# Fitting a nanobody to isopentenyl-diphosphate delta-isomerase

How does a binder cover exposed leucines without stranding the charges beside them? This site on bacterial isopentenyl-diphosphate delta-isomerase mixes greasy helical surface with arginines and an aspartate, next to a strand whose backbone offers hydrogen bonds.

All structures and binding outcomes here are computational predictions, not measurements.

Target sequence: MHDSIVPSELPVDTDEIVLVDEFDRPVGYSSKLPPHQDGGRLHRAFSVFLFDSQGRVLLQQRAAEKYHFGGLWTNACCSHPRRDQPVAEAARARLRYELGIDLPLRPLFSFIYRAEDPESGLTEHELDHIFIGDFDGTPQPRRTEVADWEWADPQALLRDILRRPGRYTPWFRLVLDRVLSEFACRRK

Starting nanobody: QVQLVESGGGLVQAGGSLRLACIASGRTFDIFTMAWFRQAPGKEREFVAAIFWGGGVTYYGESVKGRFTISRDNAKNTVYLQMNRLKPEDTAVYFCAAESPSQVVFNGNFIFGFWGQGTQVTVSS

Computed backbone of the complex, before any changes:
Amino acid sequence: MHDSIVPSELPVDTDEIVLVDEFDRPVGYSSKLPPHQDGGRLHRAFSVFLFDSQGRVLLQQRAAEKYHFGGLWTNACCSHPRRDQPVAEAARARLRYELGIDLPLRPLFSFIYRAEDPESGLTEHELDHIFIGDFDGTPQPRRTEVADWEWADPQALLRDILRRPGRYTPWFRLVLDRVLSEFACRRK
Amino acid sequence: QVQLVESGGGLVQAGGSLRLACIASGRTFDIFTMAWFRQAPGKEREFVAAIFWGGGVTYYGESVKGRFTISRDNAKNTVYLQMNRLKPEDTAVYFCAAESPSQVVFNGNFIFGFWGQGTQVTVSS
Repeated sequence: MHDSIVPSELPVDTDEIVLVDEFDRPVGYSSKLPPHQDGGRLHRAFSVFLFDSQGRVLLQQRAAEKYHFGGLWTNACCSHPRRDQPVAEAARARLRYELGIDLPLRPLFSFIYRAEDPESGLTEHELDHIFIGDFDGTPQPRRTEVADWEWADPQALLRDILRRPGRYTPWFRLVLDRVLSEFACRRK
Repeated sequence: QVQLVESGGGLVQAGGSLRLACIASGRTFDIFTMAWFRQAPGKEREFVAAIFWGGGVTYYGESVKGRFTISRDNAKNTVYLQMNRLKPEDTAVYFCAAESPSQVVFNGNFIFGFWGQGTQVTVSS
């Protein structure tokens, strides 16, 4: 299939990511790898959490071939918006790409984290926008991105994270409790 | 950049109770998971209890289940360990530990990057 020529009025459709300050203001743009080197540069990201009508949370297992944290379990999907791409649109598009799910997402909050991976030598340093959505179906995983998926009971999941933290991505482990606390109030 | 200071240790008779506190200072707004560990002389450090930021989910080591309760007060940046029905084998230095989003070193099983100096608990028969 031919790659289309990117129109001059649209953002470049590359793996370019947005470098930000702590207030989510753009300060530069970079290809994907350099911000993960040299202690990590702060860049914009998103994470999507999906819940079913029973209150279970959708997990994915990252494909082993992903350049960092491959094989670990995490939220429904996460990635980076491109230059000038609204983060909510990026989140929805990525969810469709990785899991074949297209549904409305709601912003919940954002947070900054920095996590070193001594195995790969890379560092994640992200201003991470958290989105939530409701989904009762079956995902259609893209196998180059997603090795497996499952629905998990939130309480059992939090206990497993404490028992076996190395099974989960660092951002997922850090943020899940806050996501559940804020989301649980809305399901009453 | 995060400092943890334990208090509340001391000498107590078997069957008695103590309450440990761990006060966090520095960049505490983003302290997430906190835990207690203990180390008796000549033994490896043992996990005691852990608690998530929200305080609703806890996890305990087998040797302390049902006797110890971990809790936290985020307004005071403090985590507590209530120790009841103490036994001589609970004698150890007790350490507080914390995980912060601003400084995570991920190596599979190691999630606590900040540690206190420890407080001695001695349980006499």

Numbering runs sequentially along each chain, without an antibody scheme. Initially, the nanobody's CDR2 loop lies against target L158, L162 and D177, while CDR3 pairs with the target backbone at R114 and E116. Each step alters the template, the best design so far, and is compared with it. Changes come in pairs, so neither can be judged alone.

## CDR1 and its partners

What does F32L/Y59W do to the starting design? It ranks worse. In the template, binder F32 rests against target L174 and R178, and binder Y59 against target L162 and R163. The variant cannot be placed reliably, so whether the smaller leucine or the bulkier tryptophan is at fault stays unknown.

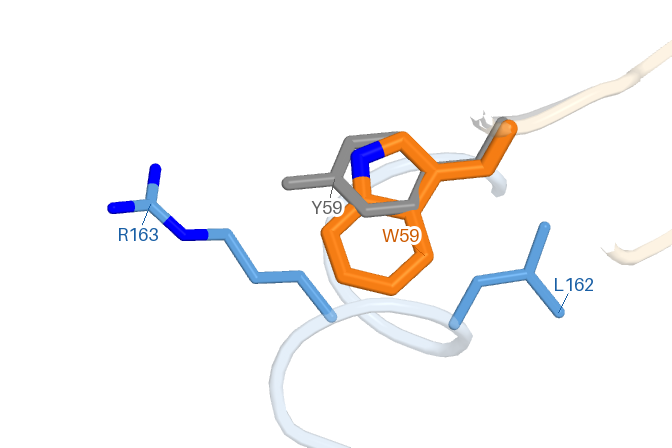
Y59W beside target L162 and R163, with the old side chain gray, the new one orange and target residues blue. These views use one predicted model apiece and draw its polar contacts as dashes; the description keeps to bonds found in a majority of the models.

How does F32Y/I111D fare? Computed binding goes up, and this becomes the template. Binder Y32 keeps target L174 but leaves R178. Binder I111 lay against target P165 and R173, whereas D111 has no lasting partner. Meanwhile binder F110 gains target I161 and R173, and binder V105 reaches target E116, so CDR3 may be settling differently.

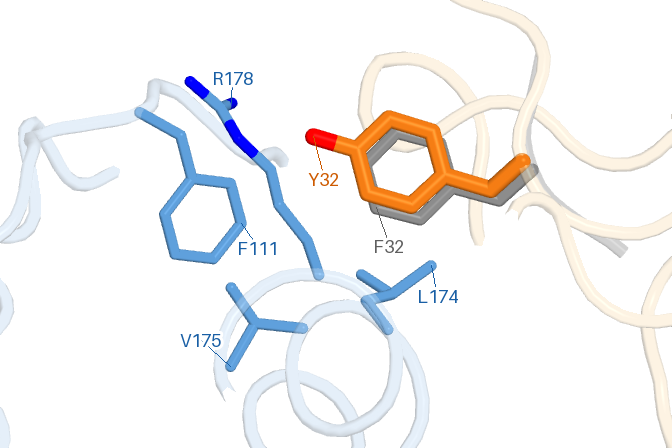
F32Y with target F111, L174, V175 and R178.

What follows from T33V/V104R? The pair is strongly disfavored by the calculation. Binder T33 only grazes target L162, but binder V104 hydrogen-bonds through its backbone to target R114 and E116 and nestles against A115 and L174. No dependable model of the variant emerges. A long, charged arginine plausibly fits badly in that snug spot.

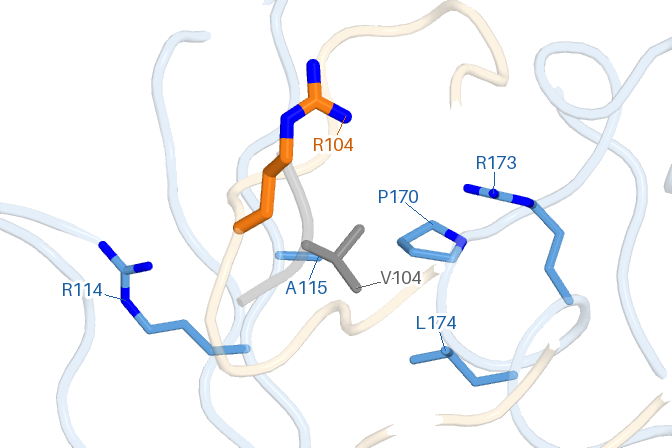
V104R among target R114, A115, R173 and L174.

## CDR2 along the helices

What is the effect of V57M/S102Y? It is predicted to weaken binding. Binder V57 touches target L158 and R159, while methionine keeps only L158. Binder Y102 finds target I112, where serine merely brushed R114. Other contacts form, but binder F52 loses target I161, and the gains apparently fall short of the losses.

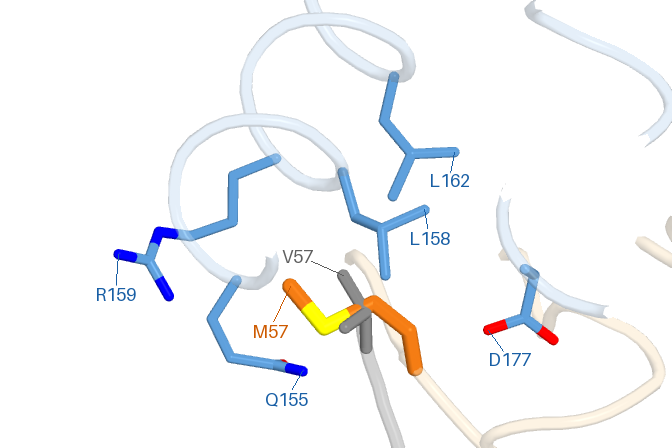
V57M near target L158, R159 and L162.

And F52Y/S100D? This ranks far better and is the new template. Binder Y52 retains phenylalanine's contacts with target L158, L162 and D177, gives up I161, and adds a hydrogen bond to the L158 backbone. Tyrosine suits a greasy surface with a polar group within reach. The backbone of binder G55 also bonds to target D177, though CDR3 sheds some contacts. Neither serine nor aspartate at binder position 100 engages the target steadily, so tyrosine is the likelier contributor, although an indirect effect of the aspartate is possible.

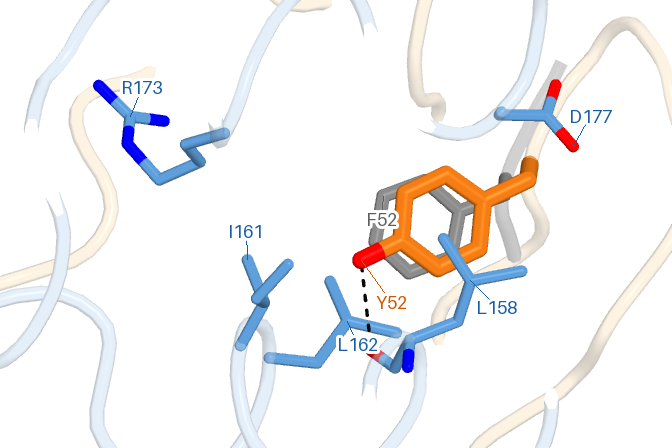
F52Y with target L158, I161, L162 and D177.

What happens with V57L/V105I? Computed binding goes down sharply. Binder residue 57 still meets target L158 and R159, and binder residue 105 still meets target P118. These unchanged contacts do not explain the drop.

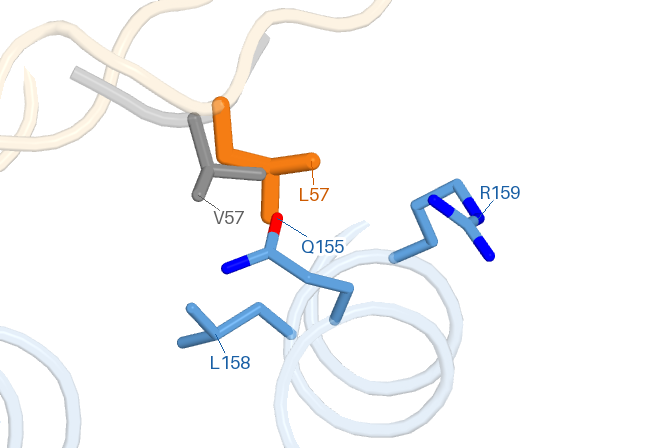
V57L beside target Q155, L158 and R159.

Where does A50F/G54S leave the design? It ranks about level, and the template stays. Binder F50 touches target L162 just as alanine did. Binder S54 keeps the backbone bond to target D177 and adds one from its hydroxyl. However, binder G55 loses its bond to that aspartate and binder Y59 leaves target R163, so gains and losses may cancel.

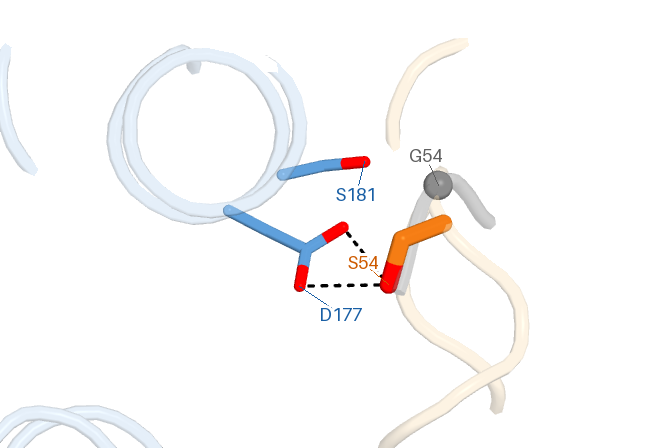
G54S with target D177 and S181.

What comes of Y52V/S102G? The pair is computed to be very unfavorable, and its placement is uncertain. Valine cannot make binder Y52's hydroxyl bond to the target L158 backbone, and offers less surface to L162. Binder S102 hardly meets target R114, but glycine there could loosen CDR3. Either change may contribute.

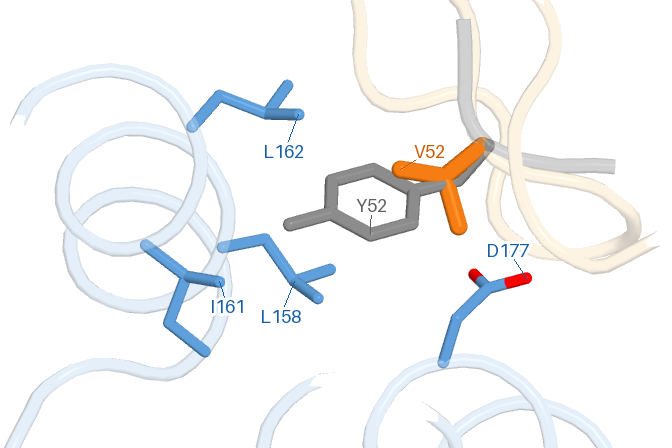
Y52V laid onto the earlier design's pose, with target L158, I161, L162 and D177.

## The two long loops together

How does T58S/F106L compare? It ranks far worse. Binder T58 hydrogen-bonds to target R159 through its backbone, whereas S58 only skims L162. Binder F106 spans target F69, L72, G166 and P170. Leucine keeps F69, L72 and the backbone bond to target E116, but misses G166 and P170, suggesting that this hollow needs a broad ring.

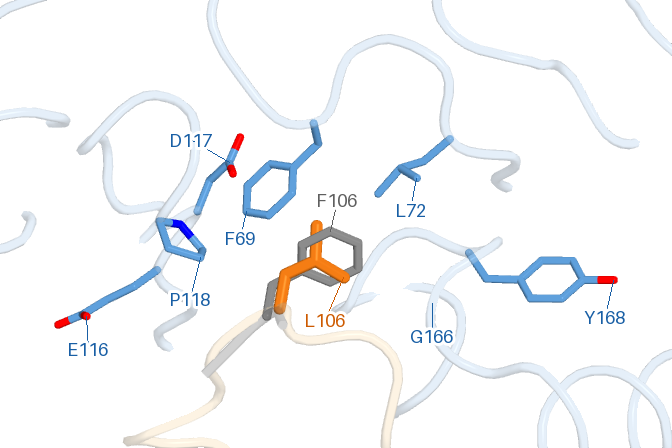
F106L among target F69, L72, E116 and G166.

What about V57Y/Q103W? This is predicted to weaken binding greatly. Binder Y57 keeps target L158 and trades R159 for Q155, while binder residue 103 remains at the fringe of target R114. Binder G108 regains a backbone bond to target G166, but binder G55 loses its bond to D177. The added bulk may shift CDR2.

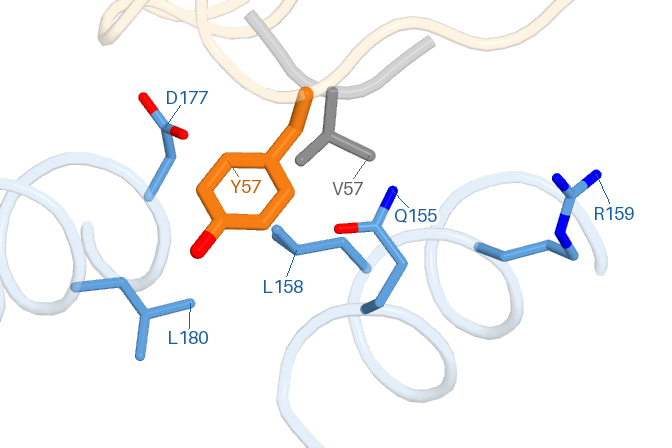
V57Y near target Q155, L158, R159 and D177.

What does G54I/G55S bring? The calculation favors it, and it becomes the template. Both binder positions keep their backbone bonds to target D177. I54 adds contact with target R178, whose long side chain offers nonpolar surface. S55 gives up glycine's bond to target S181 but adds a side-chain bond to D177, a natural partner for a hydroxyl.

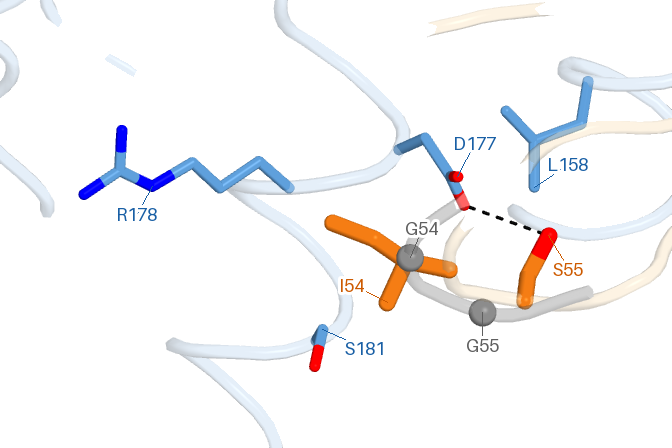
G54I/G55S with target L158, D177, R178 and S181.

How does V57I/P101Y rank? Worse than the template. Binder I57 adds target Q155 to valine's contacts. Binder Y101 keeps proline's backbone bond to target R114 and its contact with L174, and also reaches F111 and Y113. These extra contacts leave the decline unexplained, though losing proline's rigidity could matter.

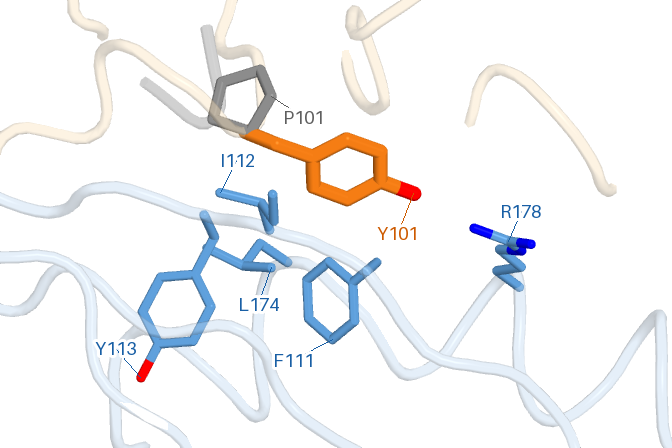
P101Y beside target F111, Y113 and L174.

## Around the charged residues

What results from E99Q/Q103R? Computed binding is essentially unchanged, and the template stands. Binder E99 forms a salt bridge with target R173, while neutral Q99 lies against L174 instead. Binder R103, like the glutamine before it, only grazes the target strand. New contacts, including binder F106 with target R173, may make up for the lost bridge.

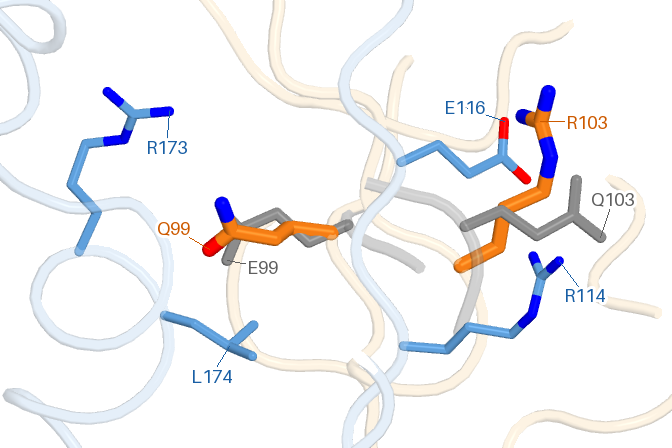
E99Q/Q103R with target R114, E116, R173 and L174.

What does the calculation make of A50W/W53K? It strongly disfavors the pair. Binder W50 reaches target P165 as well as alanine's partner L162, and binder F110 loses L162, so tryptophan may crowd its neighbor out. Binder K53 stays as marginal to target D177 as the tryptophan it replaces, forming no salt bridge.

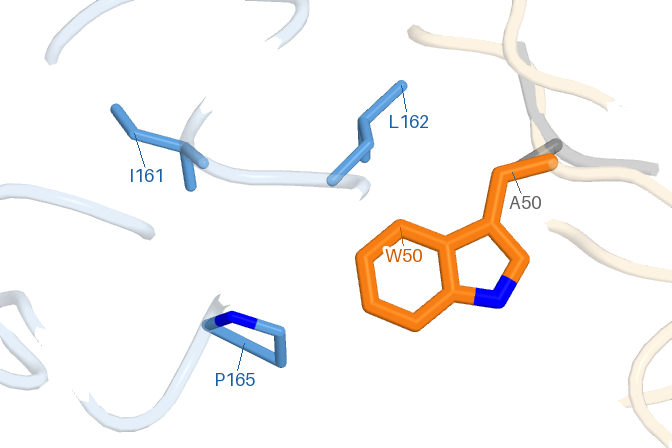
A50W against target I161, L162 and P165.

How does Y32E/Y52S turn out? It ranks about the same, so the template is kept. Binder S52 loses tyrosine's hydrogen bond and most of its contact with the target. Binder Y32 only brushed target F111 and L174, but E32 lies against L174 and V175 and bonds to the backbone of D177 and R178, despite the like charge of D177. Binder W53 also gains a backbone bond to target D177. Such gains may offset the missing ring, so Y52 is not indispensable in every setting.

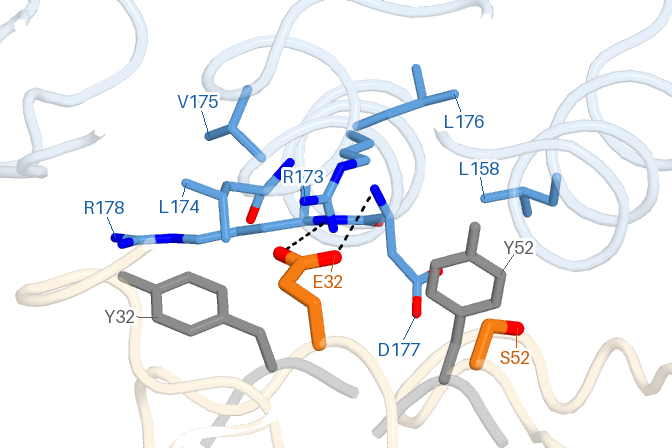
Y32E/Y52S with target L158, L174, D177 and R178.

## What this target wants

The best design carries F32Y/I111D, F52Y/S100D and G54I/G55S. It ranks far better than the start, and its interface is predicted with confidence.

Final nanobody: QVQLVESGGGLVQAGGSLRLACIASGRTFDIYTMAWFRQAPGKEREFVAAIYWISGVTYYGESVKGRFTISRDNAKNTVYLQMNRLKPEDTAVYFCAAEDPSQVVFNGNFDFGFWGQGTQVTVSS

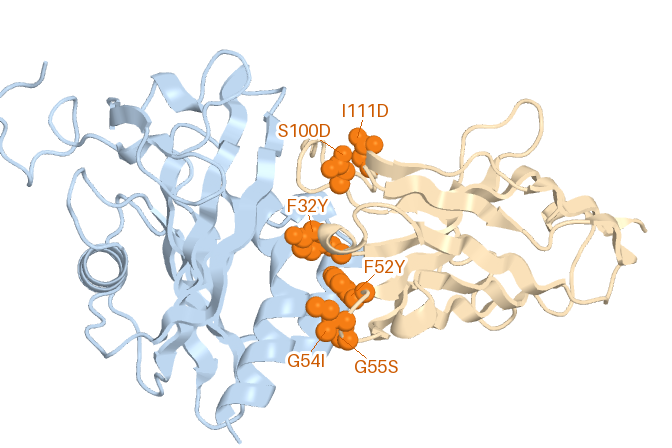
The whole final complex, with the target pale blue, the binder pale orange and side chains that differ from the start as orange spheres.

In CDR2, the predictions favor covering the target's leucines while satisfying nearby polar groups. Binder Y52 does both at target L158 and L162, with A50, V57 and Y59 extending the cover. Nonpolar I54 lies along target R178, and the small hydroxyl side chain of S55 bonds to target D177.

In CDR3, they favor compact P101 and V104 paired with the target strand at R114 and E116, V105 beside target P118, and aromatic F106 across target F69, L72, G166 and P170. Binder F110 covers target L162 and P165. The salt bridge from binder E99 to target R173 appears replaceable.

The predictions caution against enlarging binder V57, since every pair that does so ranks worse. Pairs containing A50W, Y52V, V104R or F106L fare especially poorly, though their partner changes may share the blame. Extra contacts alone do not ensure better computed binding.